The binder covered a stretch of β-sheet and adjoining loops on the single-stranded DNA-binding protein of Mesomycoplasma, a surface where aromatic rings lay among charged and polar side chains. It was a nanobody, numbered here sequentially along the chain rather than by an antibody convention. Every structure and every verdict on binding came from computation, not measurement.

Target sequence: MLNKTFVIGEIVSNITTGQTGPSNLTFARFKIEVKNKNNQKPTNFFVIGFGSKTKIANEVTVGDLVFIQGQVGLSSFQNEKQERIFYQEIKIEDYQIISKKPAKIEHPSQLKTHIEIDKQQQNKIFHEIFPDFE

Starting nanobody: EVQLVESGGGLVQPGGSLRLSCAASGFTISSYSMSWVRQAPGKGLEWIGRINTGGGTKYNPSLESLVTISRDNSKNTLYLQMNSLRAEDTATYYCARDVGDEDWPAPTYDYWGQGTTVTVSS

The two are predicted to dock like this:
Amino acid sequence: MLNKTFVIGEIVSNITTGQTGPSNLTFARFKIEVKNKNNQKPTNFFVIGFGSKTKIANEVTVGDLVFIQGQVGLSSFQNEKQERIFYQEIKIEDYQIISKKPAKIEHPSQLKTHIEIDKQQQNKIFHEIFPDFE
Amino acid sequence: EVQLVESGGGLVQPGGSLRLSCAASGFTISSYSMSWVRQAPGKGLEWIGRINTGGGTKYNPSLESLVTISRDNSKNTLYLQMNSLRAEDTATYYCARDVGDEDWPAPTYDYWGQGTTVTVSS
């Protein structure tokens, strides 16, 4: 059986770290947005990393473009009305930072360079995953 | 360094009352939402209630008539008052700091206490 998901998207939330319980596994989590073609609404994904994958919280911030490899899982919690709420999330197995949004754009060429690097890195990752595709 | 230390647990008879304390250090307790959560032996975590930064409270509906959350900002301490205790209220009780994440469906806690154990037995 196979459960694998590959997503390239922009971080559109703060990266939140926390603990699942009093002595339990640490996590880092955030939301990414994938822009769809031709005016379709973007698709948002909840992304969570456990243990060693929490290092991503020290490496990225909102606006960064990231490549996530992982598994889609179903998570749940009980809300304040004691209703069980289910939501899907991508559990990080591996990630790459494709491009960093400049903290401050002091020159217009910095923005253009950032955009061009994003496209190059996306193409590079595509060929790493699909090496026979031309 | 953020720390949360629960105290006040122990053995209590059914029908009794108990007040738990959660002493906070490394931050100002009124600057965060704070929750009480419990775990009965062999069970998962059960949310009891929350006090927000403005002092407003919300409770698990199944426990609402039995519990009251308060805090004393001068002592930097959170309290859980429990009344009419039953055997099923036997659990380890934790306080947790709620960091609030509007972008995420589930609640987010960044620090937990070590817990205090309450045993309800005759």
């Amino acid at each position: 059986m196979l459960n694998k998901t590959f997503v390239i998207g922009e971080i559109v939330s703060n990266i939140t770290t926390g603990q699942t319980g009093p002595s339990n596994l640490t996590f880092a989590r955030f939301k990414i947005e994938v822009k769809n073609k031709n005016n379709q609404k973007p698709t948002n994904f909840f992304v969570i990393g456990f243990g060693s994958k929490t290092k991503i919280a020290n490496e990225v911030t909102v606006g960064d473009l990231v490549f996530i490899q992982g598994q889609v899982g179903l998570s749940s919690f009980q809300n304040e009305k004691q209703e069980r709420i289910f939501y899907q999330e991508i559990k990080i197995e591996d990630y790459q930072i494709i491009s960093k949004k400049p903290a401050k754009i002091e020159h217009p060429s910095q923005l253009k360079t950032h955009i061009e690097i994003d496209k190059q890195q996306q193409n590079k990752i595509f060929h790493e995953i699909f090496p026979d595709f031309e | 360094e953020v720390q949360l230390v629960e105290s006040g647990g122990g053995l209590v008879q059914p029908g009794g009352s108990l007040r738990l304390s959660c002493a906070a250090s490394g931050f100002t307790i009124s600057s965060y939402s704070m929750s009480w959560v419990r775990q009965a032996p062999g069970k998962g975590l059960e949310w009891i209630g929350r006090i927000n930064t403005g002092g407003g409270t919300k409770y698990n509906p199944s426990l609402e008539s039995l519990v009251t959350i308060s805090r004393d900002n001068s002592k930097n301490t959170l309290y859980l008052q429990m009344n009419s205790l039953r055997a099923e209220d036997t659990a380890t009780y934790y306080c947790a700091r709620d960091v609030g994440d509007e972008d995420w469906p589930a609640p987010t806690y960044d620090y937990w206490g070590q817990g205090t154990t309450v045993t309800v037995s005759s």

CDR3 supplied much of the starting interface. Its W104, P105, A106 and P107 spread over the target's aromatic patch of F46, F77 and Y87, while its T108 lay against target T16 and F27. Framework and CDR2 residues met the target's E80 to Q82, and other framework residues touched its loop around P22. Each step mutated the template, meaning the best design so far, and was judged against it.

The first step, P105F/D110H, was predicted to be strongly unfavorable for binding. In the template, P105 had nestled against target F46, F77 and Y87, whereas D110 had only grazed target T17, G18 and Q19. The variant could not be placed reliably on the target, leaving no new contacts to interpret. Losing a well-seated proline was a plausible cause, but this pair alone could not assign the blame.

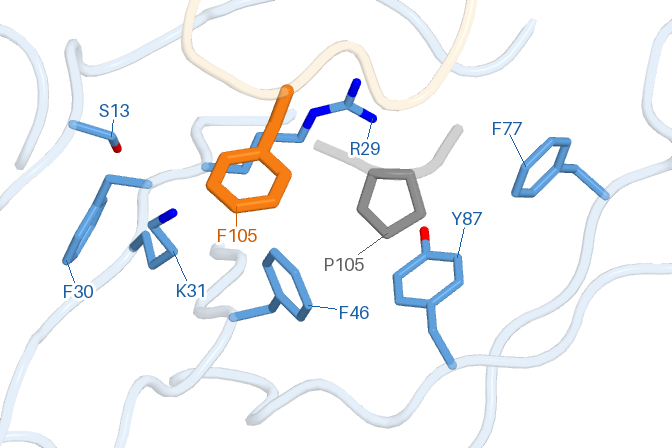
P105F laid onto the template's pose near target F46, F77 and Y87, with the old side chain gray, the new one orange and target residues blue. Throughout, dashed lines are the polar contacts of just the one model drawn; some don't hold up in repeat predictions, and the text doesn't count them.

The W104Y variant performed far better than the template in the prediction and took its place. The tryptophan had rested against target R29, F30, F46 and Y87, with a hydrogen bond to Y87. Tyrosine kept those neighbors but exchanged that bond for hydrogen bonds to target E89 and the backbone of V47. Elsewhere, binder D101 gained bonds to target N14, and the backbone of binder A106 lost its bond to target R29. The site seemed to suit a ring with a polar tip, able to cover the aromatic surface and reach partners at its edge.

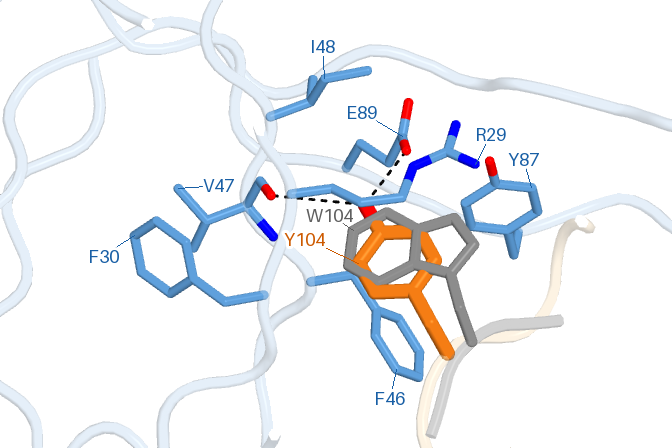
W104Y among target R29, F30, F46, V47, Y87 and E89.

With T108E, modelled engagement of the target waned sharply. Threonine had touched target F27 and hydrogen-bonded to R29. Glutamate lay against target T16, F27 and R29 and bonded to T16, but formed no salt bridge with the arginine. Binder Y104 also lost some of its contact with target V47 and E89. Probably a long, charged side chain was costly to accommodate here, even with an opposite charge nearby.

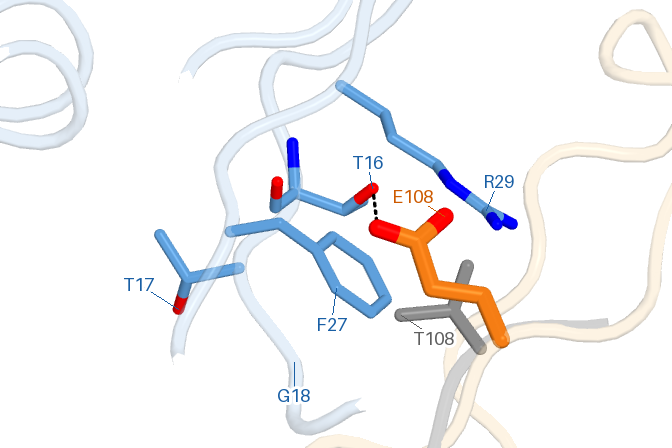
T108E beside target T16, F27 and R29.

Y104R/A106P was computed to be highly unfavorable for binding. Arginine formed a salt bridge with target E89, but gave up the tyrosine's packing against F30 and Y87 and brought its positive charge close to the target's R29. Proline kept the alanine's contacts with target F77 and Y87 and added R29. Charge repulsion could have outweighed the new salt bridge, although the proline might also have strained the loop.

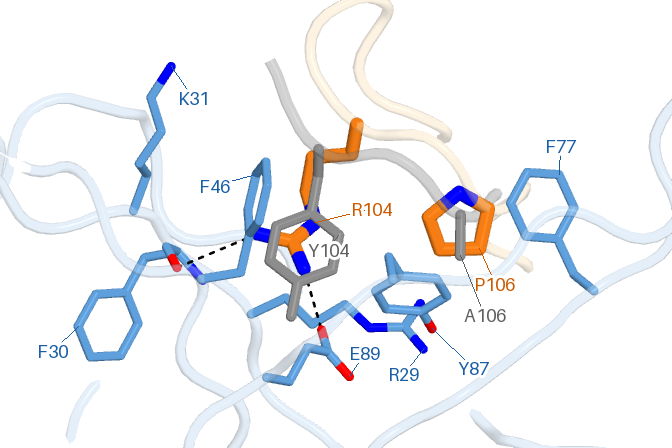
Y104R/A106P with target R29, F30, F46, F77, Y87 and E89.

The G100D variant was predicted to perform on par with the template, which stayed unchanged. Neither glycine nor aspartate made lasting contact with the target. The neighboring binder D101 moved its hydrogen bonding from target N14 to T16, which suggested that this part of CDR3 could rearrange at little cost.

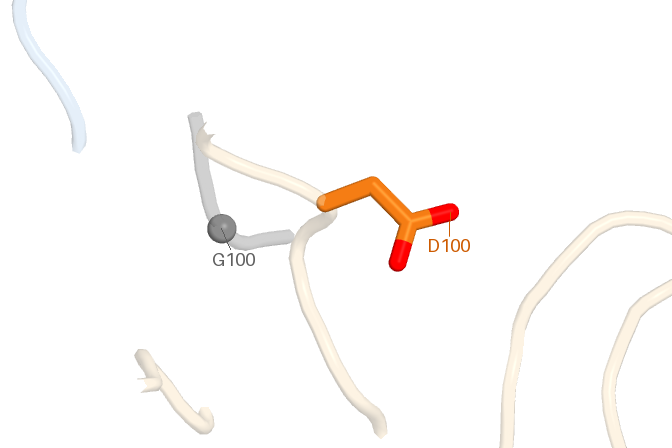
G100D, with no target residue near enough to be drawn.

Predicted engagement persisted essentially unchanged with V99S, and the mutation was not kept. Valine and serine alike merely brushed target T16 and T17, so there was apparently little hydrophobic contact to lose. The bond from binder Y104 to the backbone of target V47 disappeared, as it had with G100D, implying that it was dispensable.

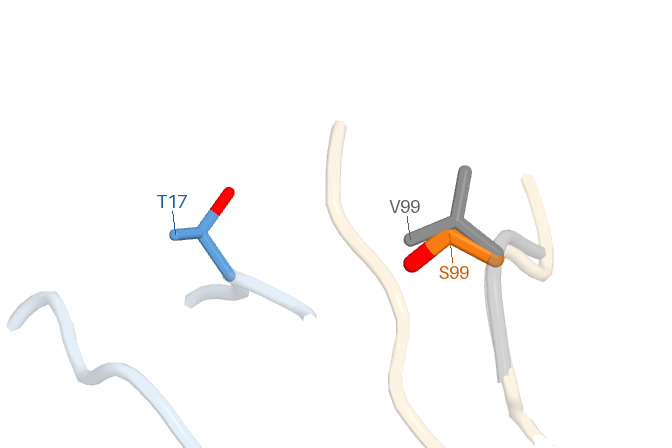
V99S near target T17.

Y104F was unfavorable for predicted binding. Phenylalanine still lay against target R29, F30 and F46 and now touched S13, but it lost the tyrosine's contacts with target V47, Y87 and E89. Bonds from binder D101 to target N14, and from the backbone of binder P107 to target R29, also went. Because the mutation removed only a hydroxyl, it showed that group's value, most likely as a partner for target E89 that also helped position the ring.

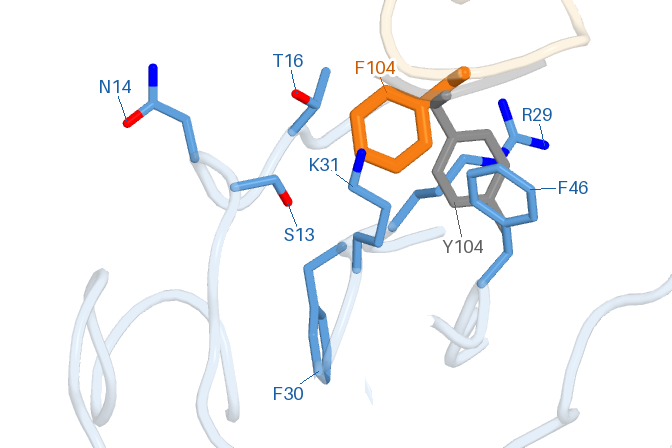
Y104F with target S13, R29, F30 and F46.

In the model, the K58R/D101N variant did about as well as the template and was not carried forward. Arginine preserved the lysine's salt bridge from CDR2 to target E80. Asparagine kept the aspartate's hydrogen bond to the backbone of target N14, though not the one to its side chain. Both conservative mutations retained part of the original chemistry, consistent with the even result.

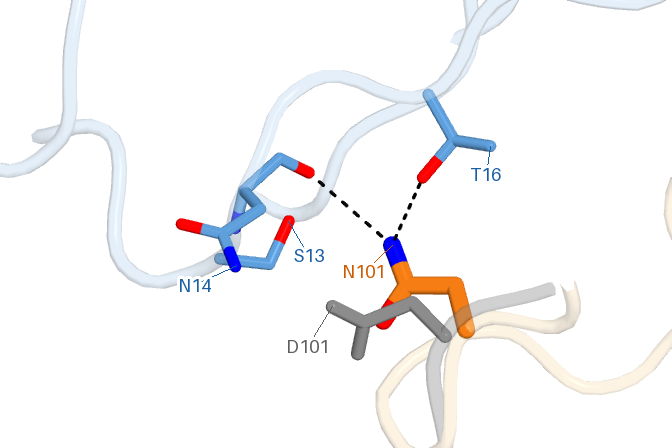
D101N near target S13, N14 and T16.

Computed engagement intensified with N52D/K58G, and both mutations joined W104Y in the template. Binder position 52 had no stable contact with the target before or after, and glycine at 58 abandoned the salt bridge to target E80. Binder R50, a salt-bridge partner of E80 from the start, now also packed against it. The lysine may have been redundant, but the contacts did not really explain the gain, and neither mutation was tried alone.

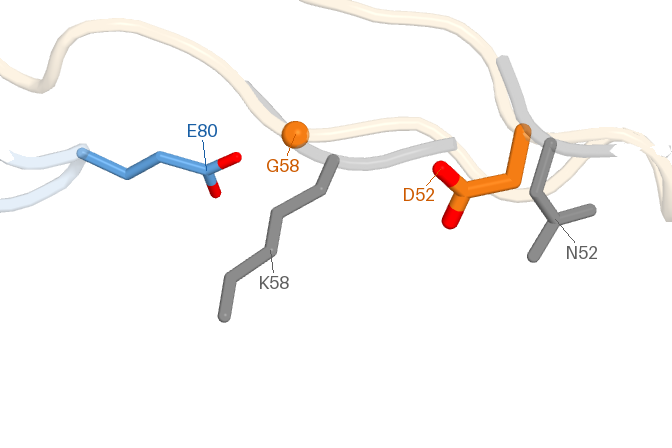
N52D/K58G with target E80.

P105E/A106S was predicted to be very unfavorable for binding. In the template, P105 had leaned on target F46 and Y87, and A106 on target F77 and Y87. No trustworthy arrangement of the complex emerged for the variant. Putting a charge and a hydroxyl where nonpolar groups had covered aromatic rings was presumably a poor match, although their separate costs could not be read from this step.

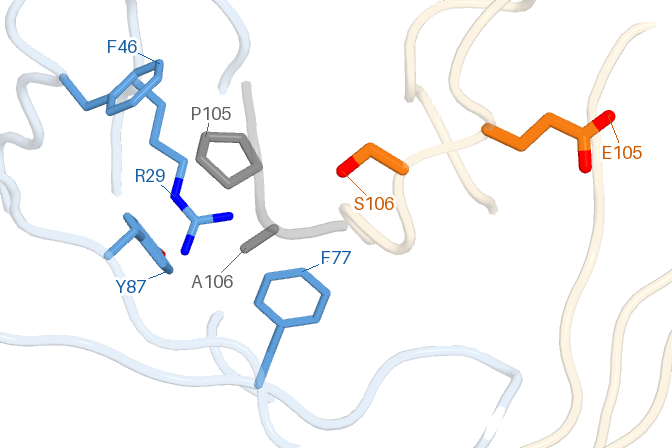
P105E/A106S laid onto the template's pose beside target R29, F46, F77 and Y87.

The T108A variant outperformed the template in the prediction and became the new one. Alanine kept the contact with target F27 while giving up the threonine's hydrogen bond to R29. That arginine regained its bond to the backbone of binder A106, and binder L45 came against target P22, while binder D101 let go of target N14. A smaller side chain may have let the loop settle more comfortably onto the sheet, which would have been worth more than the hydroxyl's bond.

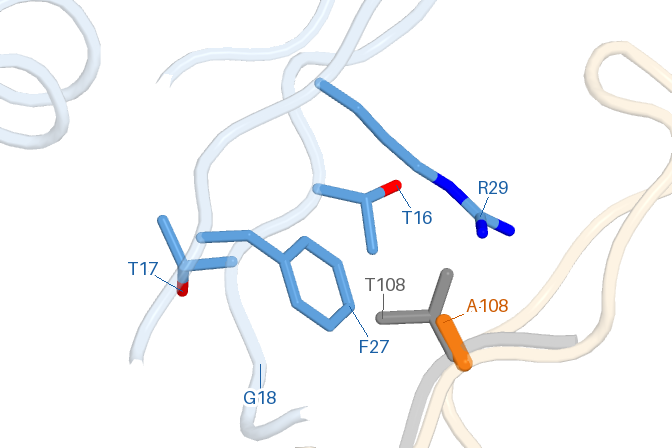
T108A beside target T16, F27 and R29.

Modelled engagement fell steeply with A108Q. Glutamine left the alanine's partner, target F27, to lie against target T16 and R29 and hydrogen-bond to T16. Binder P105 lost touch with target F77, and the backbone of binder A106 with R29. Since neutral glutamine fared badly, as glutamate had, size looked a likelier problem than charge.

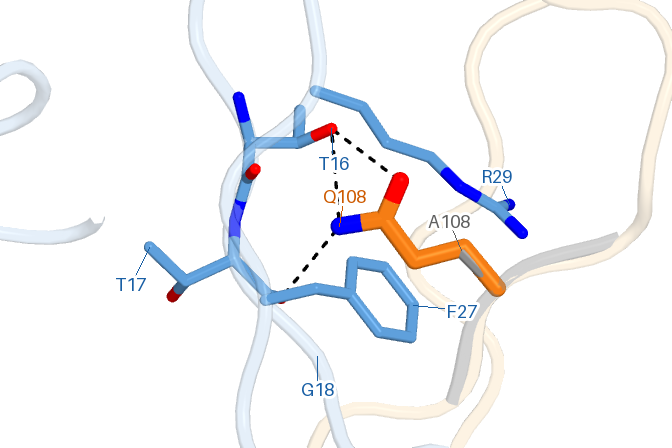
A108Q beside target T16, F27 and R29.

D110H, now on its own, was computed to be unfavorable for binding. Histidine, like aspartate, only skimmed target T17, G18 and Q19, so the local contacts offered no explanation. Farther along the loop, binder V99 and D101 picked up target T16, while binder D103 lost its salt bridge to target K31. Binder L45 also parted from target P22. An indirect effect on the shape of CDR3 was possible.

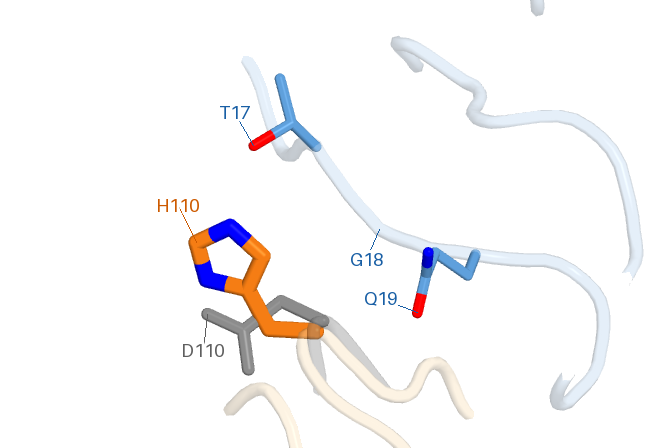
D110H near target T17, G18 and Q19.

The P105V variant was predicted to perform far worse than the template. Valine touched the same target residues as proline, F46, F77 and Y87. However, binder Y104 came away from target Y87 and binder D103 lost its salt bridge to K31, even as binder D101 recovered target N14. Being small and nonpolar was evidently not enough. Proline's ring restricts the backbone, and it probably held its neighbors in place as well as fitting the aromatic patch.

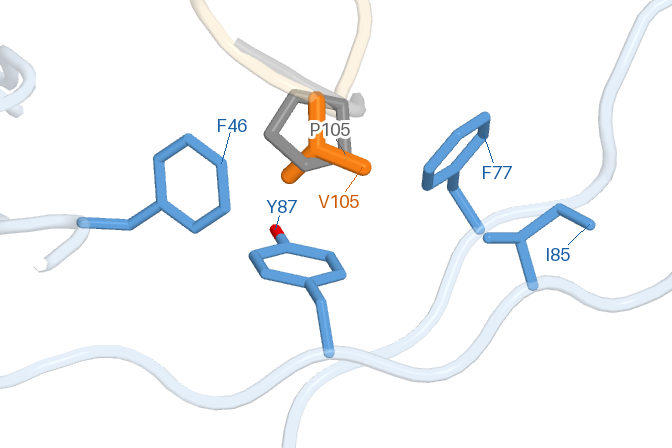
P105V against target F46, F77, I85 and Y87.

Expected engagement also waned drastically with P105E alone. Where proline had sat on target F46, F77 and Y87, the glutamate variant found no dependable binding position. This mutation was therefore damaging even without A106S, plausibly because it both freed the backbone and presented a carboxylate to aromatic faces.

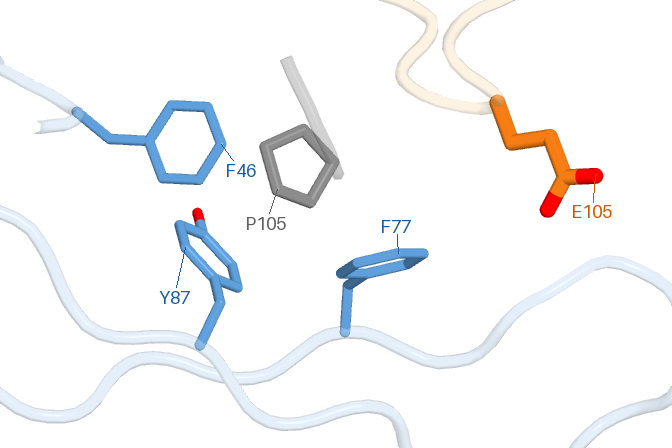
P105E laid onto the template's pose near target F46, F77 and Y87.

A108F was strongly unfavorable for predicted binding. Phenylalanine kept the alanine's contact with target F27 and spread over T16, T17, G18 and R29, yet binder P105 again separated from target F77. Touching more of the target did not make a better fit. Acidic, neutral polar and aromatic replacements had now all fared badly at 108, supporting the idea that bulk there displaced the loop.

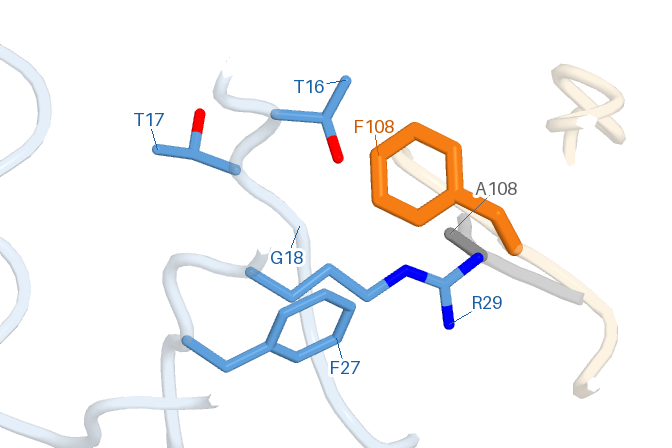
A108F among target T16, T17, G18, F27 and R29.

The D103N variant came out level with the template in the calculation and was not adopted. Asparagine stayed against target S13 but lost the aspartate's salt bridge to target K31. That bridge apparently contributed little, so its loss was unlikely to account for the setbacks with D110H and P105V.

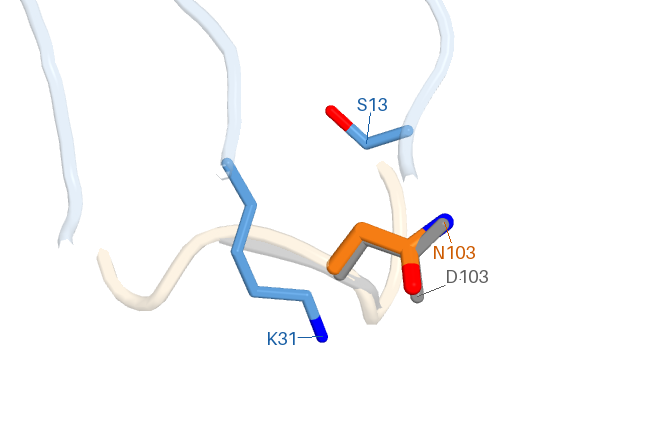
D103N near target S13 and K31.

The best design overall carried N52D/K58G/W104Y/T108A. It was predicted to bind far better than the starting nanobody, and its interface was modelled with confidence.

Final nanobody: EVQLVESGGGLVQPGGSLRLSCAASGFTISSYSMSWVRQAPGKGLEWIGRIDTGGGTGYNPSLESLVTISRDNSKNTLYLQMNSLRAEDTATYYCARDVGDEDYPAPAYDYWGQGTTVTVSS

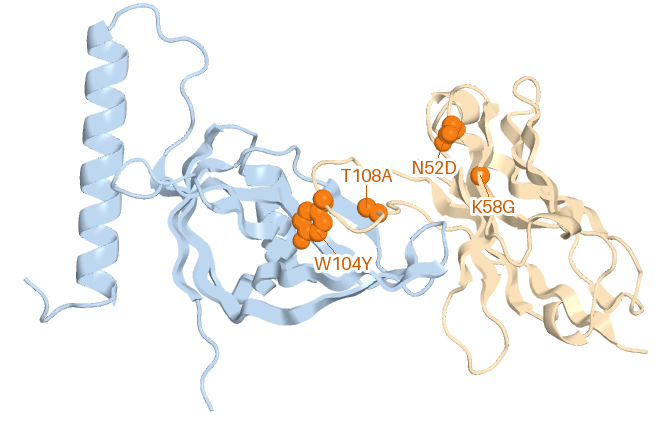
The final complex, with the target pale blue, the binder pale orange and the side chains changed by N52D/K58G/W104Y/T108A as orange spheres.

Taken together, the predictions favored a CDR3 that lay closely across the target's aromatic patch. At binder position 104 they preferred tyrosine, with its ring against target R29, F30, F46 and Y87 and its hydroxyl reaching E89. They preferred proline at 105, over target F46, F77 and Y87, and a side chain as small as alanine at 108, against target F27. Around this core, the backbones of binder A106 and P107 bonded to target R29, and that of binder Y109 to target Q19. Binder W47 and R50 held target E80, while binder L45, Y94 and W112 gathered at target P22, though none of these flanking residues was mutated.

Binder positions 99, 100, 101 and 103 tolerated the mutations tried, and the salt bridges from 58 and 103 appeared expendable. The predictions argued against bulk at 108, against replacing the proline at 105 or the tyrosine at 104, and against histidine at 110. On this surface, preserving the shape and fit of the loop seemed to matter more than adding contacts or charge pairs.